Target, NGG1p interacting factor NIF3 from Bacteria candidate phyla (possibly a single domain): MTLIESNFVLIRTAVPVAGASKVREAMGAAGAGQQGNYSHCSGSHASTGRFIPLEGAHPAIGQIGQPEEVIEETIEMMCHKDLVENVVLALRGAHPYEEPPIDILPRYDIK

Starting nanobody: EVQLVESGGGLVQPGGSLRLSCAASGRTDDAIMKGWYRQAPGKGRELVAGIITTIEVEGYADSVKGRFTISRDNAKNTLYLQMNSLRPEDTAVYYCAFVRIRVDGDELEIYWYWGQGTLVTVSS

A model of the two together, with the target as the first chain:
């Protein structure tokens, strides 16, 4: 058996809970979460977003200079490498944050 | 068979505007995304703007947000890119692309359809 880099990556973001379903749907509609005959496959968990908006920010939540804590959902979806840009574009289009946290993580398969 | 033909490129001064068109022929109603890409000389092709067709979500690269607007006319099977406040760094060949996916057993098949491109030059 050999460890090889997958053609699929993991895309992770965090979003206020009220916006989570829209972001999951946008990512799935762009092709994320395709696993065999299942579409829109995702994993998620509750998380707390913490940040301080700085001068020049246009925050969806909070006030410039004030520490904020937001109840969020962290969403993880598998995505074929060739669709990553599509999925990220969809994610940004659906996400309420000006600068959403987006992670693209390599995955490996065992062959 | 899907064919895409871009038009509307040309030479424009910084700060100017252009509207690109992508005329599609063939069956395109099952594309999951329709988008515009660009390739500057000596660089890779990059996604500029896209529409996720089933949920009508639009997205833009950071470099063009607020200046470019993607739209479509389904009756004419045409995708548009309105480009305002153009800058020299927007100089590139612009391509439209449609993306379809198909599941074949455990395999995800991704079908890309590309036009031949239209040149946009932003220079004084």
């Amino acid at each position: 058996m050999t460890l090889i880099e997958s053609n699929f990556v993991l895309i992770r973001t965090a979003v206020p809970v009220a916006g989570a379903s829209k972001v999951r749907e946008a990512m799935g509609a762009a092709g994320a979460g395709q696993q065999g005959n299942y579409s829109h496959c995702s994993g998620s968990h509750a998380s707390t977003g913490r940040f301080i908006p700085l001068e020049g920010a246009h925050p969806a939540i909070g006030q410039i200079g004030q520490p904020e804590e937001v109840i969020e959902e962290t969403i993880e979806m598998m995505c074929h490498k060739d669709l990553v840009e599509n999925v990220v574009l969809a994610l940004r289009g659906a996400h309420p944050y000006e600068e959403p946290p987006i992670d693209i993580l390599p995955r490996y398969d065992i062959k | 068979e899907v064919q895409l033909v871009e038009s509307g490129g040309g030479l424009v001064q910084p700060g100017g505007s252009l509207r690109l068109s992508c005329a599609a022929s063939g069956r395109t109603d099952d594309a999951i995304m329709k988008g515009w890409y660009r390739q500057a000389p000596g660089k890779g092709r990059e996604l500029v703007a896209g529409i996720i067709t089933t949920i009508e979500v639009e997205g833009y690269a950071d470099s063009v947000k607020g200046r470019f607007t993607i739209s479509r006319d389904n009756a004419k099977n045409t995708l548009y890119l309105q480009m305002n406040s153009l800058r020299p760094e927007d100089t590139a060949v612009y391509y439209c692309a449609f993306v379809r996916i198909r599941v074949d057993g455990d395999e995800l098949e991704i079908y890309w359809y590309w036009g031949q491109g239209t040149l946009v030059t932003v220079s004084s």

The target site spans two helical stretches, K22 to A30 and D82 to A94, with strand residues F8 and H80 and loop residues G31, Q34, G36 and N37. The nanobody initially sets CDR2 against the helices, framework Y37 and L47 around target E85, N86 and L89, and CDR3 against Q34, H80 and L83. Numbering is sequential along each chain, and "position" always refers to the binder. Every structure and binding outcome here is a computer prediction, not a measurement.

## Round 1

What do M to S at position 33, T to F at 54 and G to T at 105 do?

Prediction: Binding is expected to stay about the same, so the start remains the running best. In CDR1, S33 replaces packing against target N86 with a hydrogen bond. F54 and T105 find little to touch.

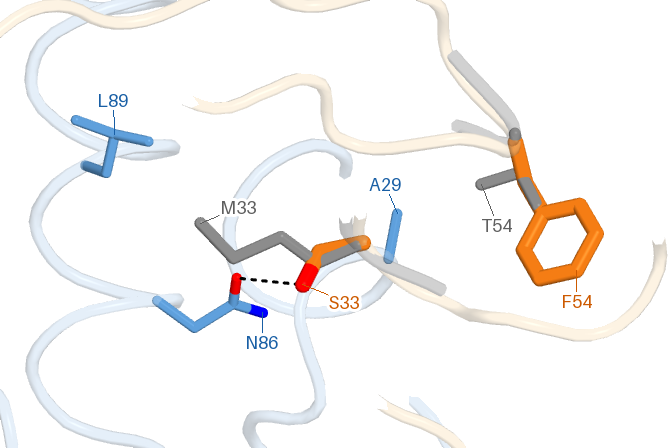
M to S at 33 and T to F at 54 near target A29, N86 and L89, with old side chains gray, new ones orange and target residues blue. Each close-up shows one of several predicted models, with close polar atoms joined by dashes; only those that persist from model to model count as bonds in the text.

## Round 2

How about T to M at position 54, G to A at 59 and L to T at 108?

Prediction: This variant is predicted to bind worse and is dropped. M54 packs against target A29 and H40, A59 against L89, and T108 trades Q34 for F8. Binder V57 loses target G93, hinting that CDR2 shifts.

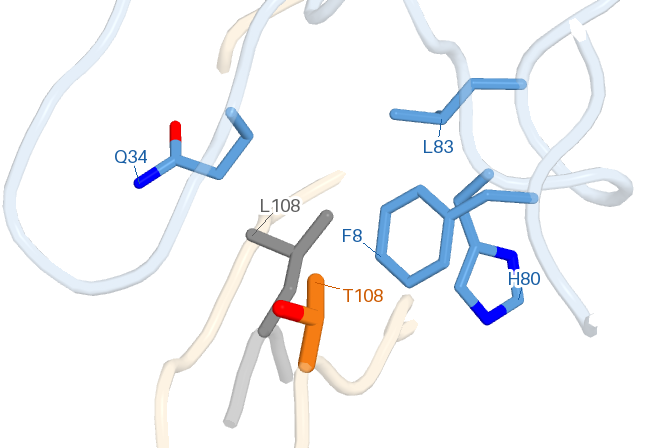
L to T at 108, with target F8, Q34, H80 and L83.

## Round 3

What follows from I to V at position 55?

Prediction: The edit is expected to enhance affinity and enters the running best. Valine keeps isoleucine's contacts with target E25, A26 and A29, while binder V57 gains A94 and L108 gains H80. The shorter side chain may let CDR2 settle closer to the helices.

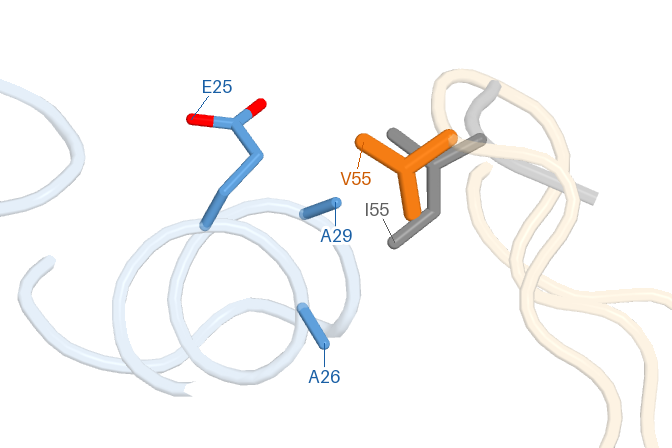
I to V at 55, with target E25, A26 and A29.

## Round 4

What does V to Y at position 57 do?

Prediction: It is expected to hurt and is not kept. Tyrosine reaches target K22 but gives up A90 and G93, and binder Y37 loses its hydrogen bond to N86. The ring seems too large for this patch of alanine and glycine.

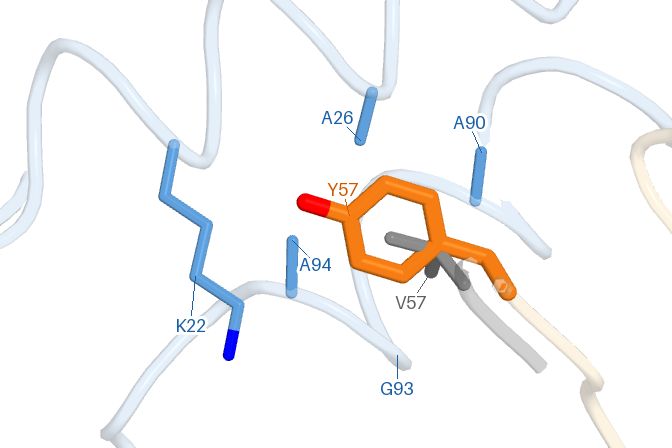
V to Y at 57, with target K22, A26, A90, G93 and A94.

## Round 5

How do I to T at position 32 and G to L at 50 fare?

Prediction: Little change in affinity is expected, and the running best stands. Position 32 remains peripheral. L50 packs against target N86 and L89, where glycine hardly reaches, yet the added contact brings no net benefit.

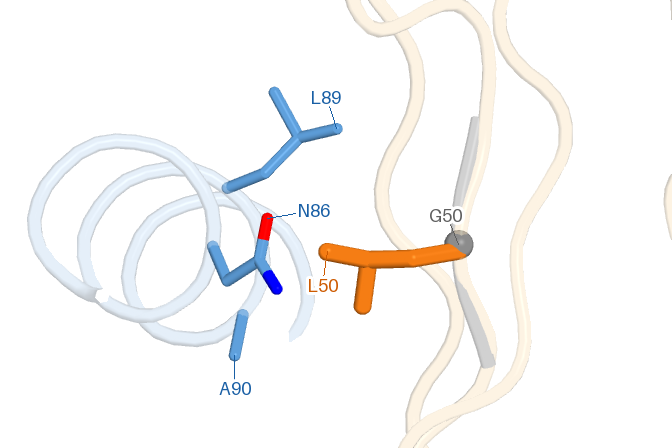
G to L at 50, with target N86, L89 and A90.

## Round 6

What about I to Y at position 52, V to L at 55 and G to F at 59?

Prediction: The variant is predicted to bind far worse and is discarded. No reliable pose emerges. All three edits enlarge CDR2 residues facing the target helices, so crowding is plausible, though none can be blamed alone.

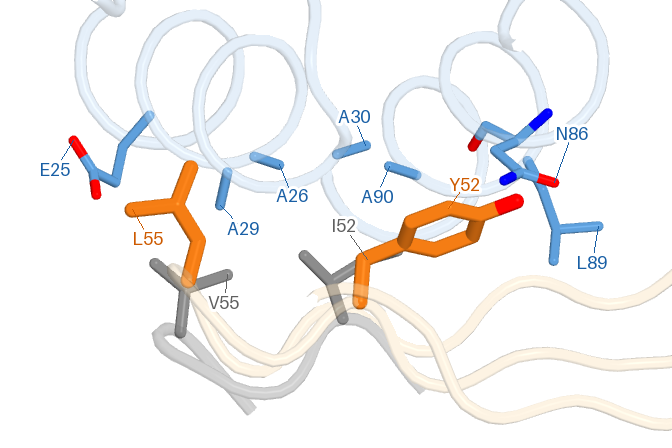
I to Y at 52 and V to L at 55, overlaid on the earlier pose near target E25, A26, A29, A30 and A90.

## Round 7

What comes of I to V at position 52 and V to T at 99?

Prediction: The pair is expected to help, and both edits carry forward. V52 still covers target A29, A30 and A90. In CDR3, T99 adds a hydroxyl that hydrogen bonds to N86, which valine only grazes. Binder K65 also no longer sits close to the like-charged target R92. Either edit could be responsible.

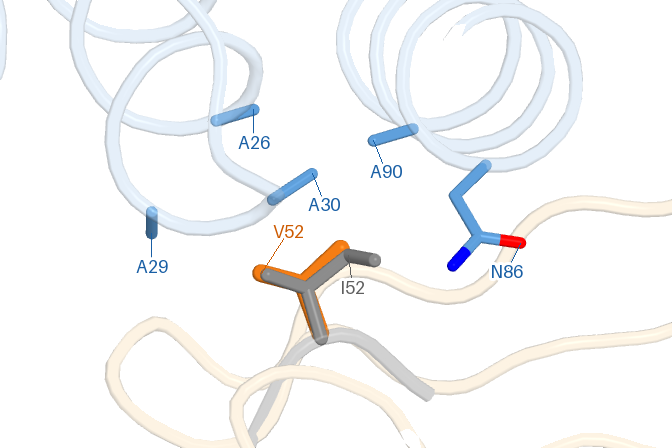
I to V at 52, with target A26, A29, A30, N86 and A90.

## Round 8

How does the design take G to A at position 50, G to T at 59 and L to F at 108?

Prediction: A large reduction in affinity is expected, so none is kept. A50 makes no lasting contact, T59 hydrogen bonds to the backbone of target L89, and F108 adds L83. However, binder Y37, L47 and V57 lose target N86, E85 and A26 respectively, suggesting a displaced nanobody.

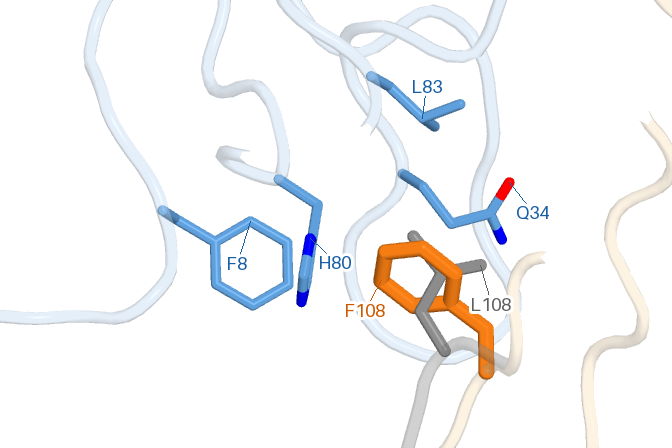
L to F at 108, with target F8, Q34, H80 and L83.

## Round 9

What do E to Q at position 58, V to L at 103 and I to H at 110 do?

Prediction: This design is predicted to bind much worse and is set aside. Q58 stays marginal, L103 moves from target Q34 to G36 and N37, and H110 adds a hydrogen bond to D82. Binder L108 loses H80, but the contacts do not readily explain so large a drop.

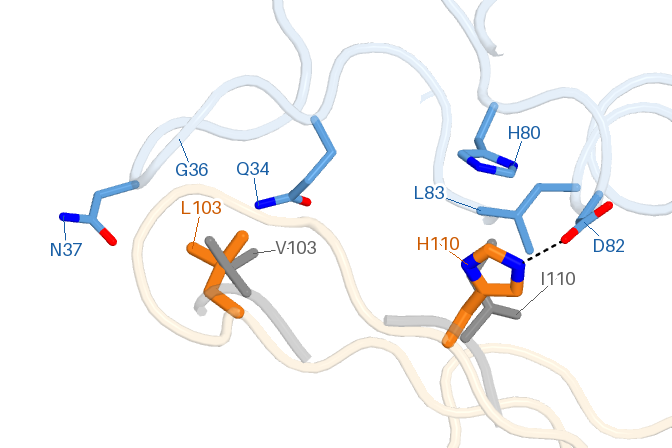
I to H at 110 and V to L at 103, with target Q34, G36, N37, H80, D82 and L83.

## Round 10

What does G to N at position 59 do alone?

Prediction: It is expected to hurt badly, so glycine stays. Where glycine only skims the helix, asparagine packs against target L89, R92 and G93 and hydrogen bonds to the L89 backbone. Meanwhile binder V57 loses A26 and A94. A side chain here probably props CDR2 away from the target.

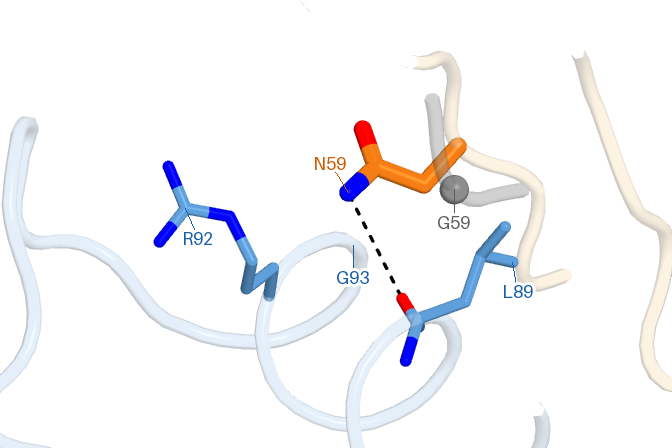
G to N at 59, with target L89, R92 and G93.

## Round 11

How does M to F at position 33 fare?

Prediction: The variant is predicted to bind better and becomes the running best. Phenylalanine keeps methionine's packing against target N86 but loses L89. A rigid ring may fit N86 better, although the contacts alone do not show why.

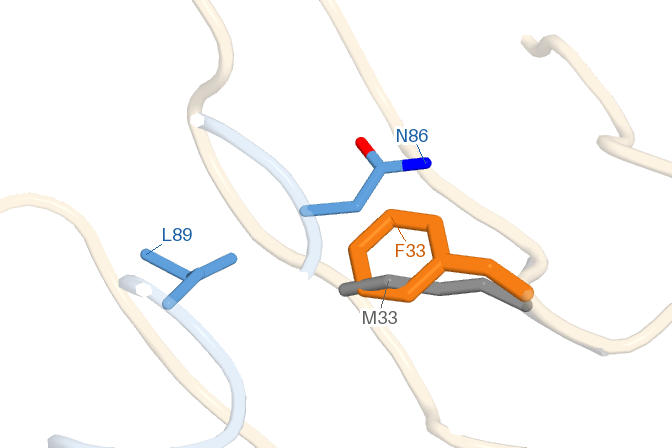
M to F at 33, with target N86 and L89.

## Round 12

And T to A at position 54?

Prediction: Affinity is expected to be essentially unchanged, and threonine stays. Both residues merely brush target A29, so the hydroxyl appears to contribute little.

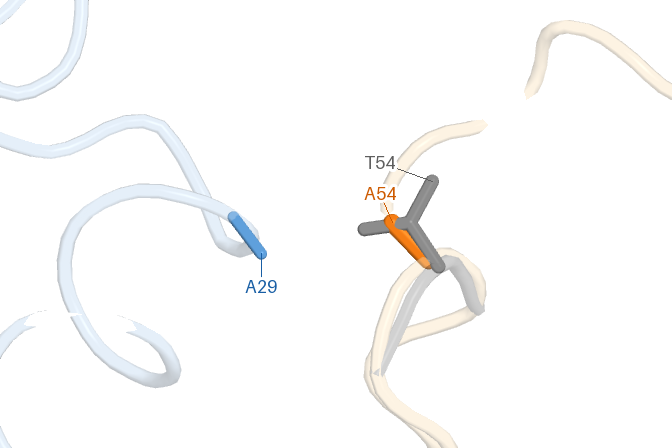
T to A at 54, with target A29.

## Round 13

What follows from V to I at position 52, G to Q at 59 and L to F at 108?

Prediction: The combination is expected to reduce affinity sharply and is dropped. No dependable pose is found. Isoleucine at 52 is accommodated in earlier designs, so given round 10, glutamine facing target L89 is a likelier cause.

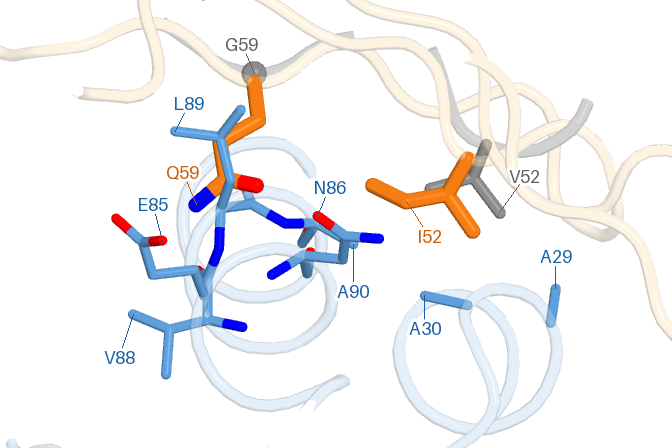
V to I at 52 and G to Q at 59, overlaid on the earlier pose near target A29, A30, L89 and A90.

## Round 14

What about F to Y at position 33, G to L at 59 and V to Q at 103?

Prediction: Far worse binding is predicted, leaving the running best in place. Without a trustworthy pose, the fate of the contacts from 33 to target N86 and from 103 to Q34 is unknown. Filling the space at 59 is again a suspect.

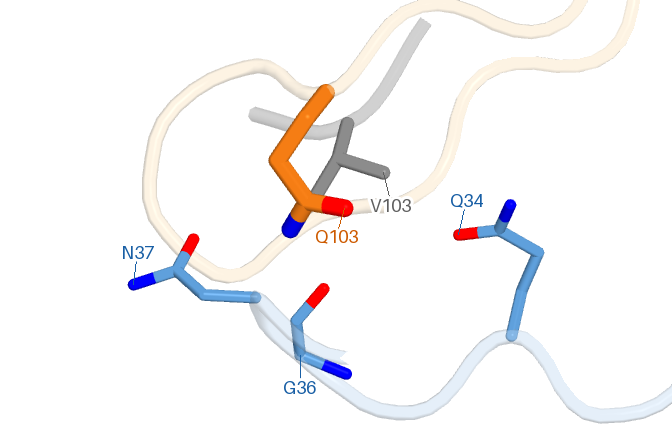
V to Q at 103, with target Q34, G36 and N37.

## Round 15

How do G to D at position 59 and I to N at 110 fare?

Prediction: They are expected to hurt greatly, and neither is retained. The complex cannot be placed with confidence. Aspartate puts a charge beside target L89, while asparagine replaces a hydrophobic partner of H80 and L83. Either could be costly.

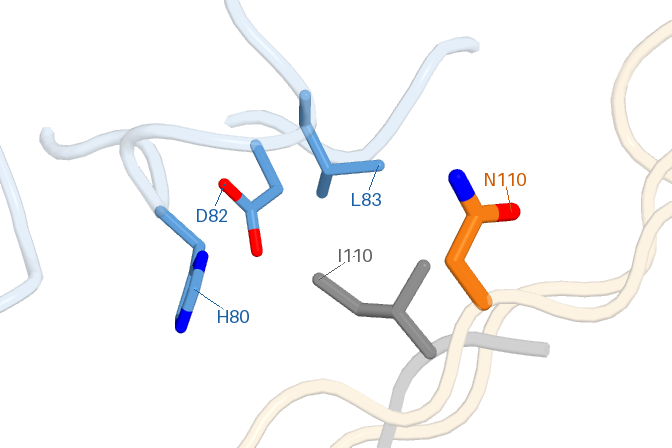
I to N at 110, with target H80, D82 and L83.

## Round 16

What do I to T at position 101, D to G at 106 and W to Y at 112 do?

Prediction: These CDR3 edits are expected to enhance affinity, and all join the running best. T101 preserves packing against target L83. The G106 backbone hydrogen bonds to target N37, where aspartate has no stable contact. Y112 hydrogen bonds to N86 and the D82 backbone, both of which tryptophan hardly touches. The new bonds plausibly help, but no edit is isolated.

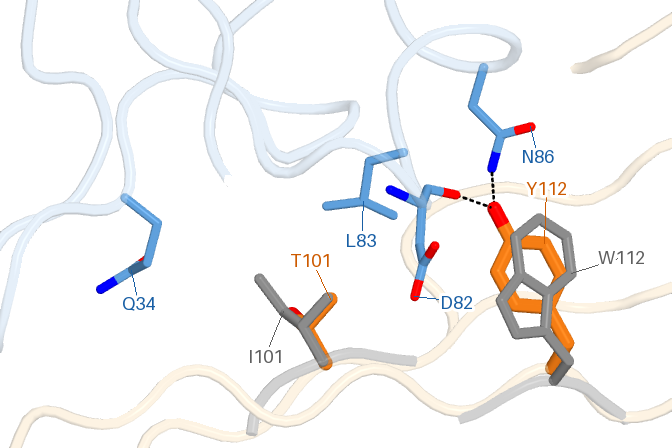
W to Y at 112 and I to T at 101, with target Q34, D82, L83 and N86.

## Round 17

What comes of V to M at position 52 and G to N at 106?

Prediction: The variant is predicted to bind worse and is not adopted. M52 covers the same target alanines as valine, but binder V57 loses A90 and T101 loses L83. N106 lacks the backbone bond to target N37, which may depend on glycine's flexibility.

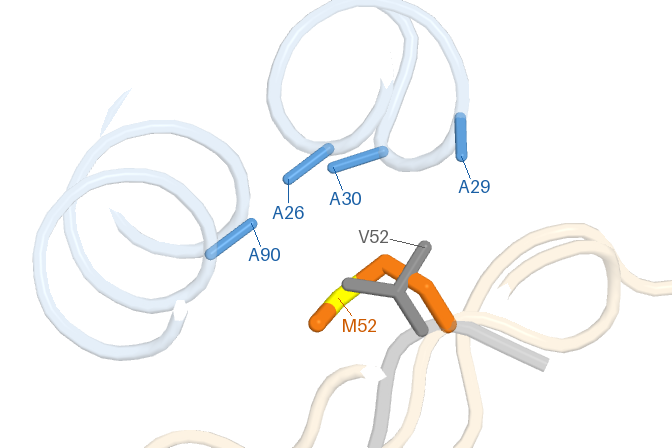
V to M at 52, with target A26, A29, A30 and A90.

## Round 18

How about G to P at position 50, V to T at 57 and G to Y at 59?

Prediction: Much lower affinity is expected, so the running best holds. No credible pose forms. Proline may strain the backbone, threonine brings polarity to the patch around target A90, and tyrosine may crowd L89.

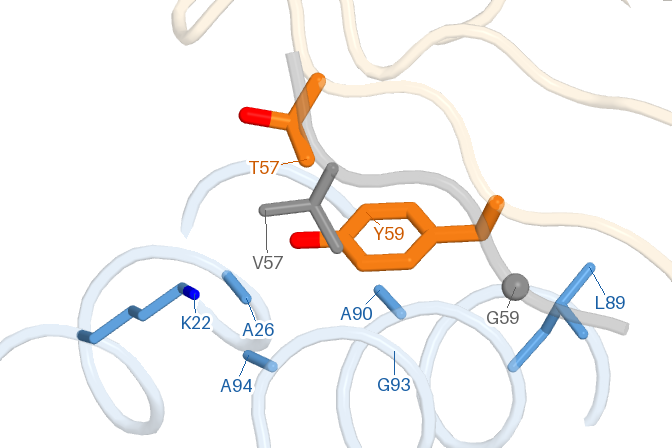
V to T at 57 and G to Y at 59, near target A26, L89, A90, G93 and A94.

## Round 19

What do F to I at position 33, E to K at 58 and L to F at 108 do?

Prediction: The set is expected to hurt severely and is discarded. I33 adds target A30, F108 adds L83, and K58 remains marginal. However, binder T99 and G106 lose their hydrogen bonds to target N86 and N37, and T101 loses L83. The larger residue at 108 may displace CDR3.

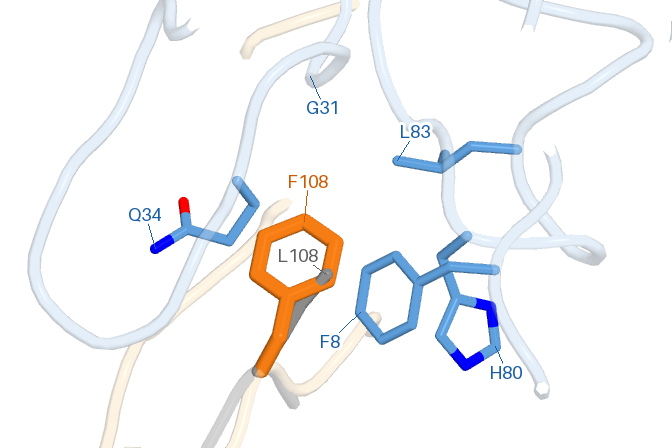
L to F at 108, with target F8, G31, Q34, H80 and L83.

## What the predictions favor

The overall best design, from round 16, is: EVQLVESGGGLVQPGGSLRLSCAASGRTDDAIFKGWYRQAPGKGRELVAGIVTTVEVEGYADSVKGRFTISRDNAKNTLYLQMNSLRPEDTAVYYCAFTRTRVDGGELEIYYYWGQGTLVTVSS

It carries F33, V52, V55, T99, T101, G106 and Y112, and is predicted to bind far better than the start, with a confidently modelled interface.

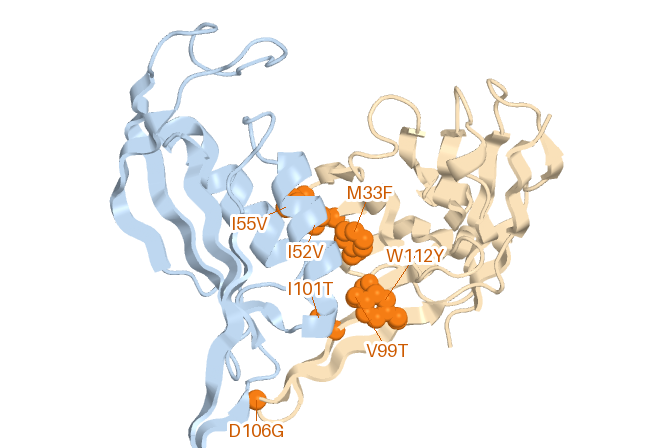
The whole final complex, with the target pale blue, the binder pale orange and side chains that differ from the start as orange spheres.

Against the target's alanine-rich helical surface, the predictions favor compact hydrophobic residues: valine at positions 52, 55 and 57, with framework L47 against E85 and L89. Target N86 is the polar hub, accepting packing from binder F33 and hydrogen bonds from Y37, T99 and Y112. Elsewhere in CDR3, they favor T101, V103, L108 and I110 across target F8, Q34, H80 and L83, and glycine at 106 for a backbone bond to N37.

They argue against a side chain at position 59: every variant with one is predicted to bind worse, though only asparagine is tested alone. Tyrosine at 57 is also disfavored, as is phenylalanine at 108, less certainly, since it always comes with other edits. Added contacts count for little here when they cost the existing CDR2 packing or the hydrogen bonds to N86.